# Fitting a helical minibinder to MobA

The starting design is a 77-residue minibinder that lays two helices against a largely helical surface of MobA, a bacterial plasmid mobilization protein.

Target sequence: MAKNKRSGSEVRQRTKVITLRVNNRLASEIRRRAKNEGLTISEYIRTASLNNEIKQRVPSRYLYELIRLGRMQKKLFDKGKRPKDKEYLEVMHKIILLCDEMKIVTKRISDIYNEMDLIKDEIKIIKRLHKNKYPGSALFK

Starting design: MSEREREIRELRAILRLLRRIYSSLEDLDAENQEVRAATGGEFLPTFRNIKRRLAAPMELVEAMIAFFERQLAEAER

This is the structural model for those sequences.
Amino acid sequence: MAKNKRSGSEVRQRTKVITLRVNNRLASEIRRRAKNEGLTISEYIRTASLNNEIKQRVPSRYLYELIRLGRMQKKLFDKGKRPKDKEYLEVMHKIILLCDEMKIVTKRISDIYNEMDLIKDEIKIIKRLHKNKYPGSALFK
Amino acid sequence: MSEREREIRELRAILRLLRRIYSSLEDLDAENQEVRAATGGEFLPTFRNIKRRLAAPMELVEAMIAFFERQLAEAER
């Protein structure tokens, strides 16, 4: 119902739409966090998605190596080398492998944090259920 | 600072992050065991599911640590 209702149609010069389905609990939490930061829900989701991945930062070693390989690629291109030439193709392959490593590490760390958050929530629910069933217990504060 | 010294510093930083993540996973596994014991097995299927779900990320972080430890050892040679 209130899913992805945009209000700033003037900014749709961004040509891609990403659709996300969330349950009511997650939607309420996202709304609360956006309010706490003074952002619209769309602004919060966009910022949090980028900040969460960026906080796990690609090590600068990968960035420096990517810059180095890019300069090698440009130098070979300026000398007339093209993808059919072995030297150019080898540099292309190294760049692709490095980019894949960067994406894999970042995604896996993000997935780990998401799973940990889900598990924390499940344990919290169990603690609450147990406390409701045995209200005199001091077992869980 | 040399390029080698910078590489070593960065590998150590990645390893610190991964070790913190692993420690957080261990803490969560321990909490799962604590709550399981405290509830007398009332929610046993849920706790077993959580333990299974923790195994994969812990194994993955161990593998990433091992990979970067090898890179660090090579850089320090």
């Amino acid at each position: 119902m209130a899913k992805n209702k945009r209000s700033g149609s003037e900014v749709r010069q961004r040509t891609k739409v990403i659709t996300l389905r969330v349950n009511n609990r997650l939607a309420s939490e996202i709304r609360r966090r956006a309010k706490n930061e003074g952002l619209t829900i769309s602004e919060y989701i966009r910022t949090a998605s980028l900040n969460n991945e960026i906080k796990q930062r690609v090590p600068s070693r990968y960035l420096y190596e990517l810059i180095r390989l890019g300069r090698m690629q440009k130098k070979l291109f300026d000398k007339g080398k093209r993808p059919k030439d072995k030297e150019y193709l080898e540099v292309m392959h190294k760049i692709i492998l490095l980019c894949d490593e960067m994406k894999i590490v970042t995604k896996r760390i993000s997935d780990i944090y998401n799973e940990m958050d889900l598990i924390k929530d499940e344990i919290k629910i169990i603690k609450r259920l147990h406390k409701n069933k045995y209200p005199g217990s001091a077992l869980f504060k | 600072m040399s390029e080698r010294e910078r590489e070593i510093r960065e590998l150590r930083a990645i390893l610190r992050l991964l070790r913190r993540i692993y420690s957080s996973l261990e803490d969560l596994d321990a909490e799962n065991q604590e709550v399981r014991a405290a509830t007398g097995g009332e929610f046993l299927p849920t706790f077993r599911n959580i333990k299974r779900r923790l195994a994969a990320p812990m194994e993955l972080v161990e593998a990433m640590i091992a990979f970067f430890e090898r890179q660090l050892a090579e850089a320090e040679r």

In the middle of the interface, binder residues L25, L28, I50 and L54 cover a hydrophobic strip formed by the target's I112, M116 and I119. The binder's first helix begins near target residues P59 to Y64, while the turn between its helices lies by the target's H130 and F140.

All structures and binding changes here are computed, not measured. Each mutant is built on the current lead, the best design so far, and compared with it.

## The ends of the interface

What does L17F/F68Y do to the starting design?

Prediction: It ranks better and becomes the current lead. Binder L17 only grazes the target's I109 and Y113, whereas F17 rests against Q56, R57 and I109. Binder F68 hardly reaches the target's Y62, but tyrosine's added hydroxyl allows hydrogen bonds to Y62 and E101. Either swap could account for the gain.

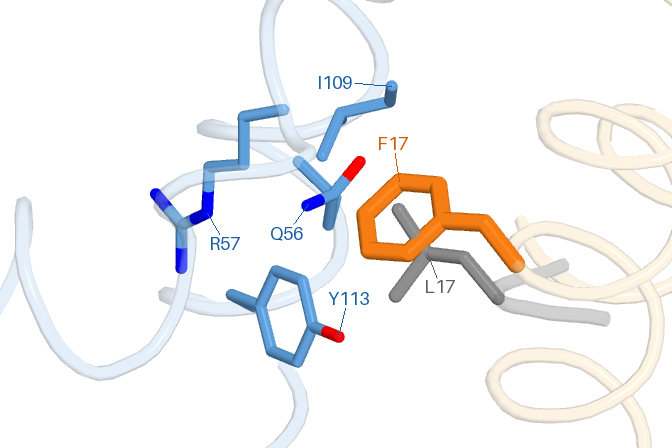
L17F beside target Q56, R57, I109 and Y113, with the old side chain gray, the new one orange and target residues blue. Each close-up shows one of several predicted models, with close polar atoms joined by dashes; the description keeps to bonds found in a majority of the models.

How does F43P/Y68F fare?

Prediction: It ranks far worse. Binder F43 covers the target's I126 and L129, while proline makes no lasting contact and may also disturb the helix. Reverting Y68 gives up the hydrogen bonds to target Y62 and E101, so both swaps plausibly contribute.

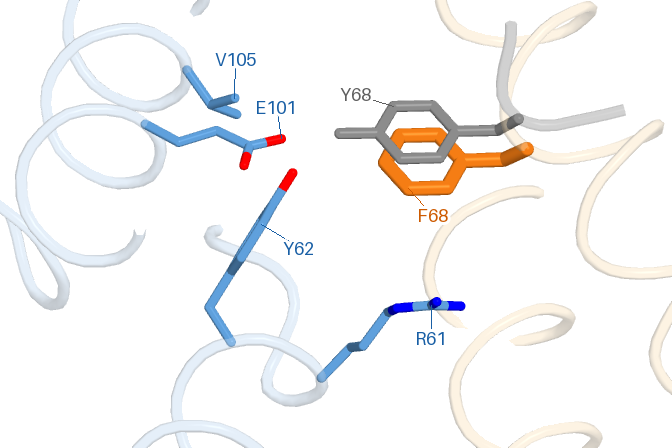
Y68F with target R61, Y62, E101 and V105.

What follows from E3Q/F67R?

Prediction: The ranking hardly moves, and the lead stays. Binder position 3 trades a salt bridge with the target's R68 for packing and a backbone hydrogen bond with Y64. Binder R67 pairs with the target's E101, which F67 only brushed. Binder E10 loses hydrogen bonds to target S60 and R61, perhaps offsetting these gains.

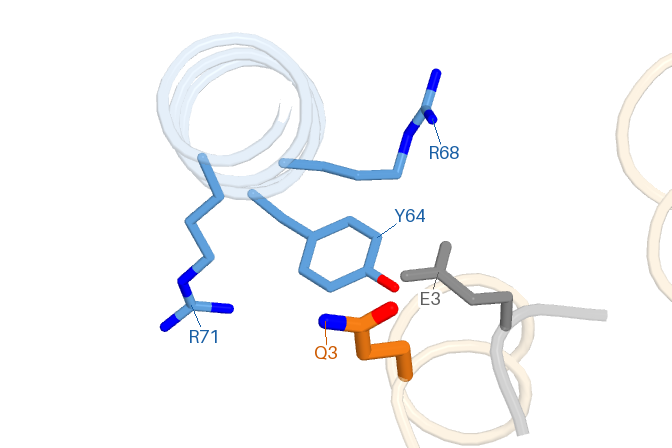
E3Q with target Y64, R68 and R71.

What is the effect of A38E, near the binder's turn?

Prediction: The predicted effect is neutral, and the swap is not kept. Alanine touches the target's L139 and F140, but glutamate retains only L139. Binder V35 and T39 also lose touch with F140, suggesting that this target loop contact is dispensable.

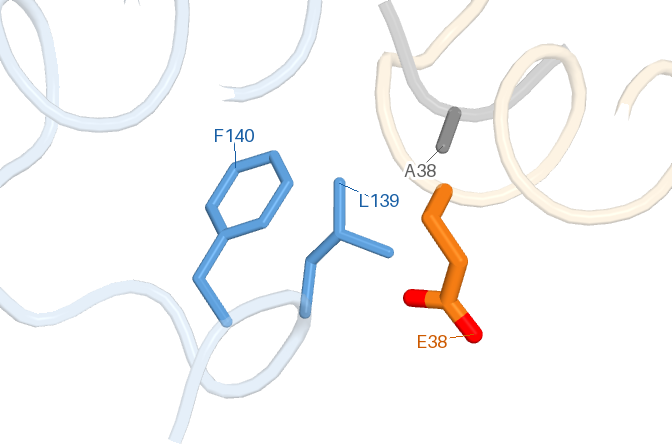
A38E with target L139 and F140.

## The central strip and its flanks

Where does I21Q/I50M rank?

Prediction: It ranks far worse. In the lead, binder I21 sits against the target's Y113, and binder I50 against I119. The mutant cannot be placed reliably, so no new contacts explain the drop. Added polarity at 21 or a longer, more flexible chain at 50 may spoil the fit.

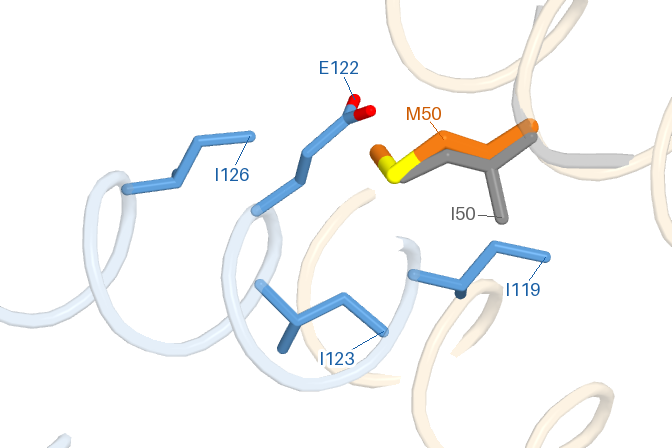
I50M overlaid on the lead's pose, with target I119, E122, I123 and I126.

What happens with S24L/N32L?

Prediction: The pair is predicted to weaken binding greatly. Binder L24, like serine, only skims the target's M116, while L32 settles against the target's I123, which asparagine scarcely met. Elsewhere, binder E10 loses hydrogen bonds to target S60 and R61, and binder R53 comes off I119. The added bulk may unsettle the helices, though the local contacts do not explain so large a loss.

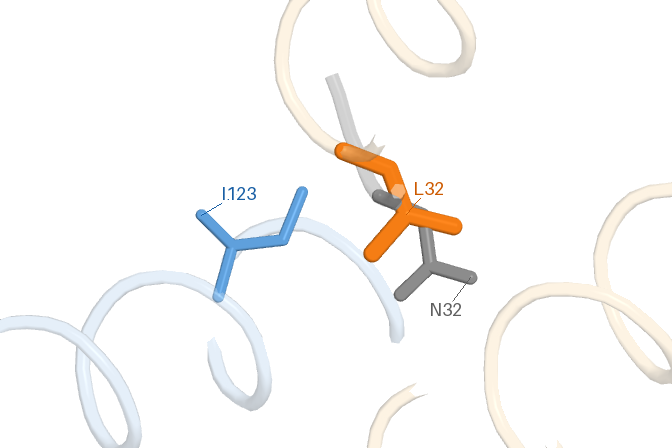
N32L with target I123.

How does I50V compare with the current lead?

Prediction: It ranks worse. Valine, one carbon smaller, contacts the target's E122 and I123 instead of I119. New contacts near the binder's turn do not compensate, which suggests that isoleucine's reach to I119 matters.

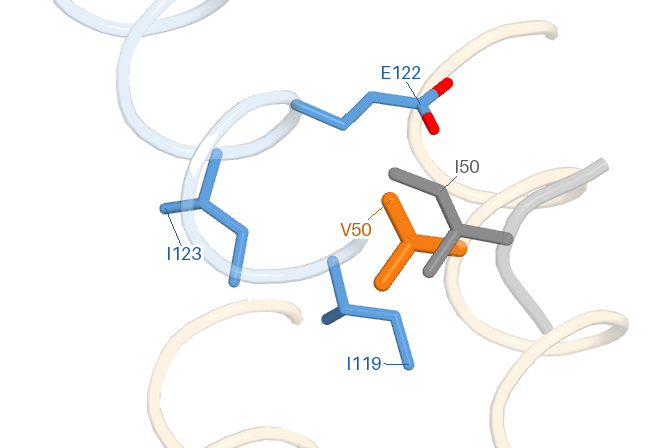
I50V with target I119, E122 and I123.

What comes of L25Q/L28Y/R53Y?

Prediction: The predicted effect is strongly negative, and no dependable binding arrangement emerges. In the lead, binder L25 and L28 together cover target I112, M116, I119 and K120, while binder R53 forms salt bridges with E115 and E122. Polarity at 25, bulk at 28 and lost charge at 53 are all possible causes.

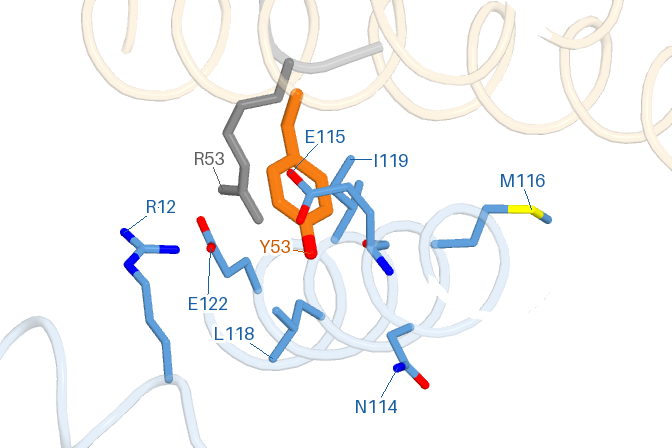
R53Y overlaid on the lead's pose, with target residues including E115, L118, I119 and E122.

And what does I50F do?

Prediction: It is predicted to weaken binding sharply. The binder docks differently, with F50 against the target's I112, Y113 and M116 rather than I119. The ring probably does not fit the original site. Together with the valine result, this points to a narrow size preference.

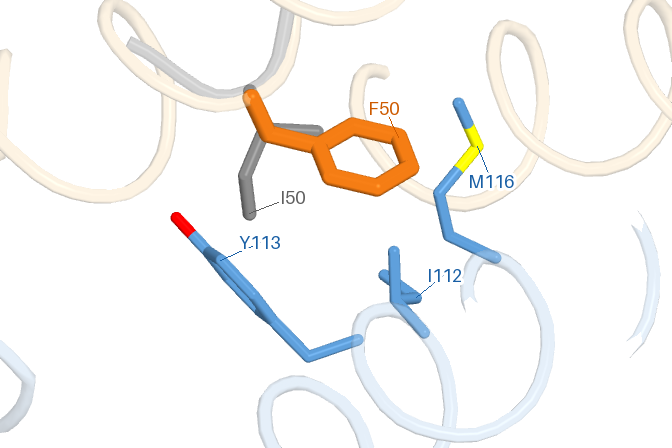
I50F with target I112, Y113 and M116, the two binders superimposed.

How does F17I/E31R/Y68R turn out?

Prediction: It ranks far worse, and the binder takes another orientation. Binder position 17 leaves target Q56, R57 and I109 for I126, and position 68 loses its hydrogen bonds to Y62 and E101. Binder E31 paired with the target's K127, whereas R31 pairs with E115. Repulsion from K127 may encourage the move, but no swap is isolated.

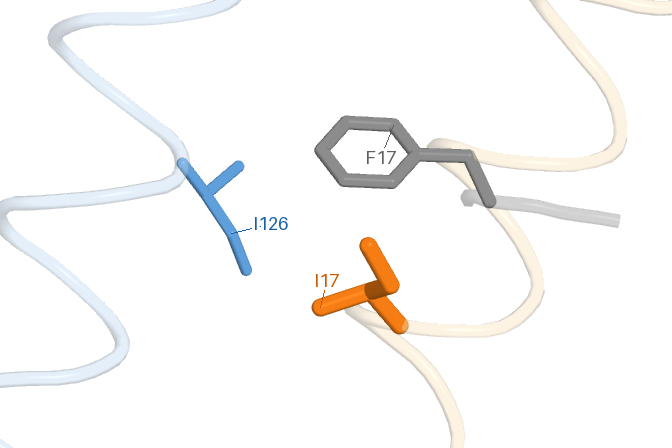
F17I with target I126, the two binders superimposed.

## Along the edges of both helices

What does E3Q do alone?

Prediction: Predicted binding is essentially unchanged, so the lead keeps E3. That glutamate forms a salt bridge with the target's R68 but also lies near the like-charged E65. Glutamine simply rests against R68, and losing both attraction and repulsion may even out.

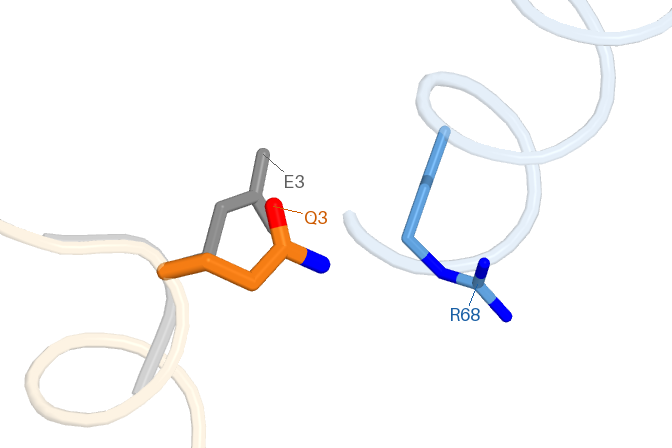
E3Q with target R68, the two binders superimposed.

What is the outcome of P57Y, in the second helix?

Prediction: It is predicted to strengthen binding and joins the current lead. Proline contacts only the target's I112, while tyrosine spreads across D111, I112 and E115. The ring covers more surface, and removing proline may also give a more regular helix.

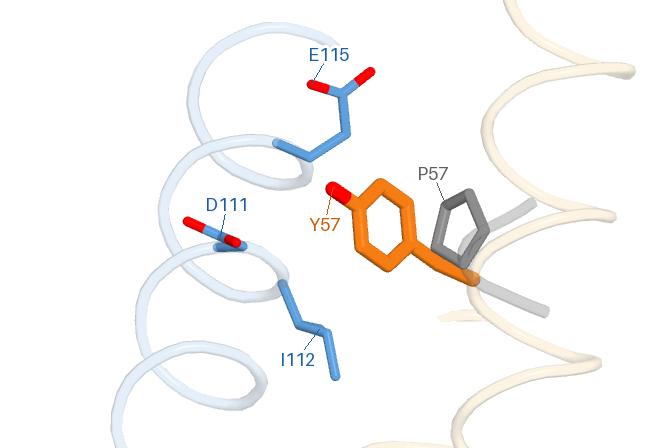
P57Y with target D111, I112 and E115.

Where does A38R/Y68E land?

Prediction: It ranks far worse, with no trustworthy placement on the target. In the lead, binder A38 touches target L139 and F140, and binder Y68 hydrogen bonds to Y62. A glutamate at 68 could be repelled by the target's nearby E101, although arginine at 38 may share the blame.

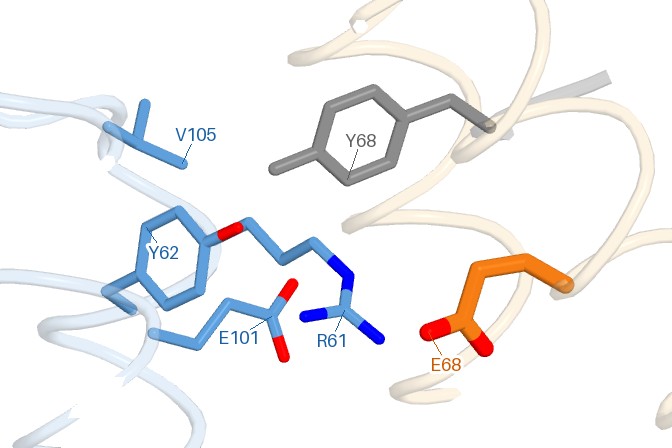
Y68E overlaid on the lead's pose, with target R61, Y62, E101 and V105.

How about T46M?

Prediction: It ranks about level with the lead and is not retained. Threonine and methionine both lie against the target's I126. Binder E42 and F43 gain packing with target K133 and H130, respectively, to no evident benefit.

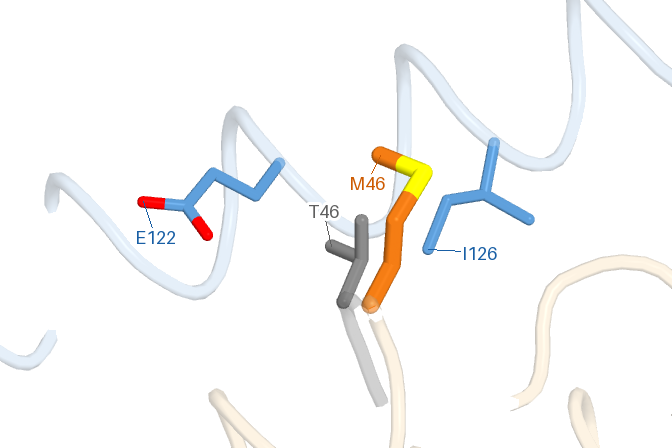
T46M with target E122 and I126.

## The first helix and its neighbors

What results from E3D/E7S/I14L?

Prediction: The predicted effect is positive, and all three swaps enter the current lead. Binder D3 gives up the salt bridge to the target's R68 but stays against it and adds hydrogen bonds to Y64. Binder E7 has no stable contact in the preceding lead, and S7 only brushes target Y64 and E65. Binder L14 keeps isoleucine's contact with target P59 and adds R61. The individual contributions remain unresolved.

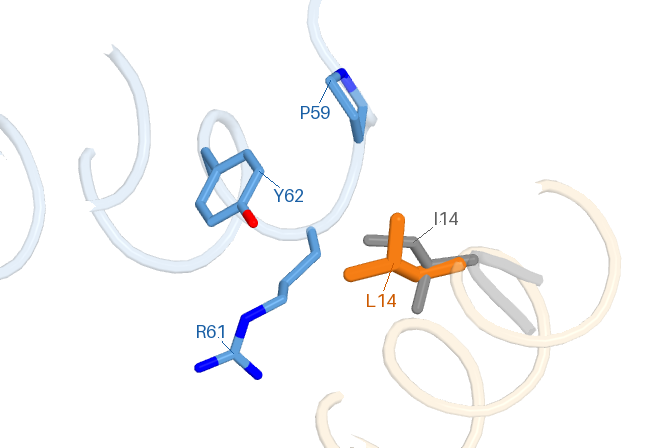
I14L with target P59, R61 and Y62.

What does F17Q do to this lead?

Prediction: It is predicted to weaken binding severely. Binder F17 here nestles against the target's I54 and I109, whereas glutamine merely grazes Y113. The binder shifts, and its D3, R6 and E10 lose packing with target R68, Y64 and S60. The hydrophobic ring seems to anchor this stretch of helix.

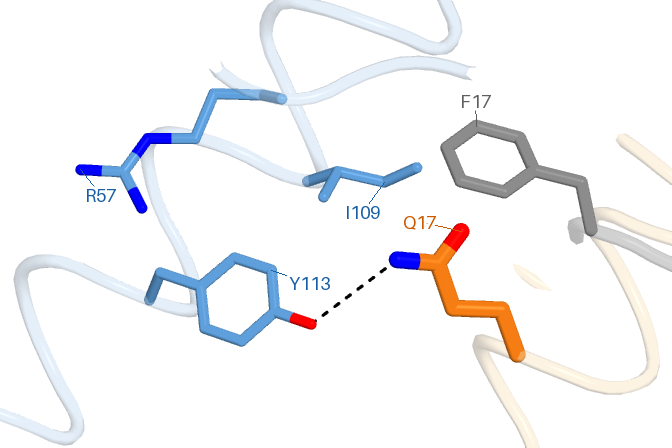
F17Q with target R57, I109 and Y113, the two binders superimposed.

How does L28V/V35E/F67W rank?

Prediction: It ranks far worse, with the binder repositioned. Binder L28 lay firmly on target M116, I119 and K120, but valine makes only glancing contacts. Binder position 35 leaves target K127 and F140 for a salt bridge with R108. Binder position 67 moves from near target E101 to H130, Y134 and L139. Weaker hydrophobic packing may let this other arrangement compete.

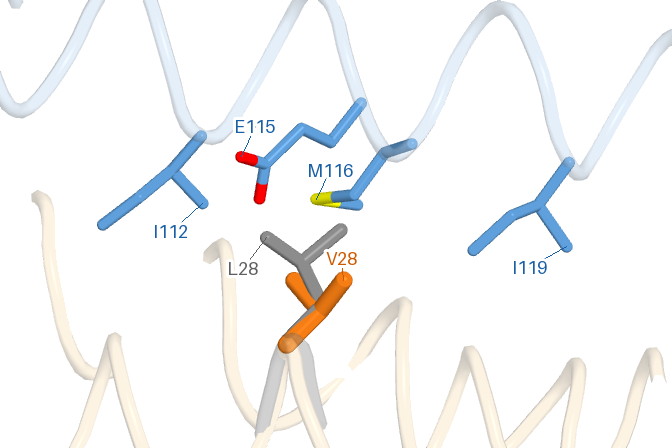
L28V with target I112, E115, M116 and I119, the two binders superimposed.

## The whole interface

The best design carries E3D/E7S/I14L/L17F/P57Y/F68Y. It ranks far better than the start, and its interface is predicted with confidence.

Final design: MSDRERSIRELRALLRFLRRIYSSLEDLDAENQEVRAATGGEFLPTFRNIKRRLAAYMELVEAMIAFYERQLAEAER

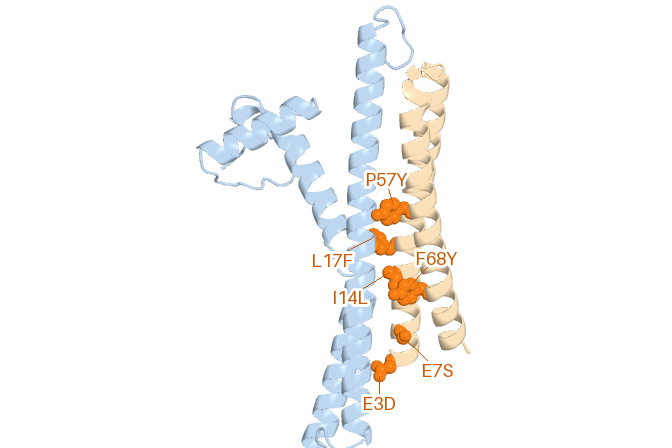
The final complex, with the target pale blue, the binder pale orange and side chains that differ from the start as orange spheres.

The predictions favor a binder that covers MobA's hydrophobic strip with closely fitted aliphatic side chains and adds aromatic rings nearby. Single swaps give the clearest evidence: phenylalanine at binder position 17 against target I54 and I109, isoleucine at 50 against I119, and tyrosine at 57 across D111, I112 and E115.

Combined swaps suggest, less firmly, keeping binder I21, L25, L28, V35 and F43 hydrophobic, and Y68 available to hydrogen bond with target Y62 and E101. They also support binder E31 opposite the target's K127, binder R53 opposite E115 and E122, and the binder's D3, S7 and L14 as a set. Binder positions 3, 38 and 46 tolerate some variation.

The predictions disfavor glutamine at binder position 17 and either valine or phenylalanine at 50. Proline at 43, a charge at 68 and paired leucines at 24 and 32 also appear risky. On this target, the modelled benefit of a hydrophobic side chain depends on how well it fits its site.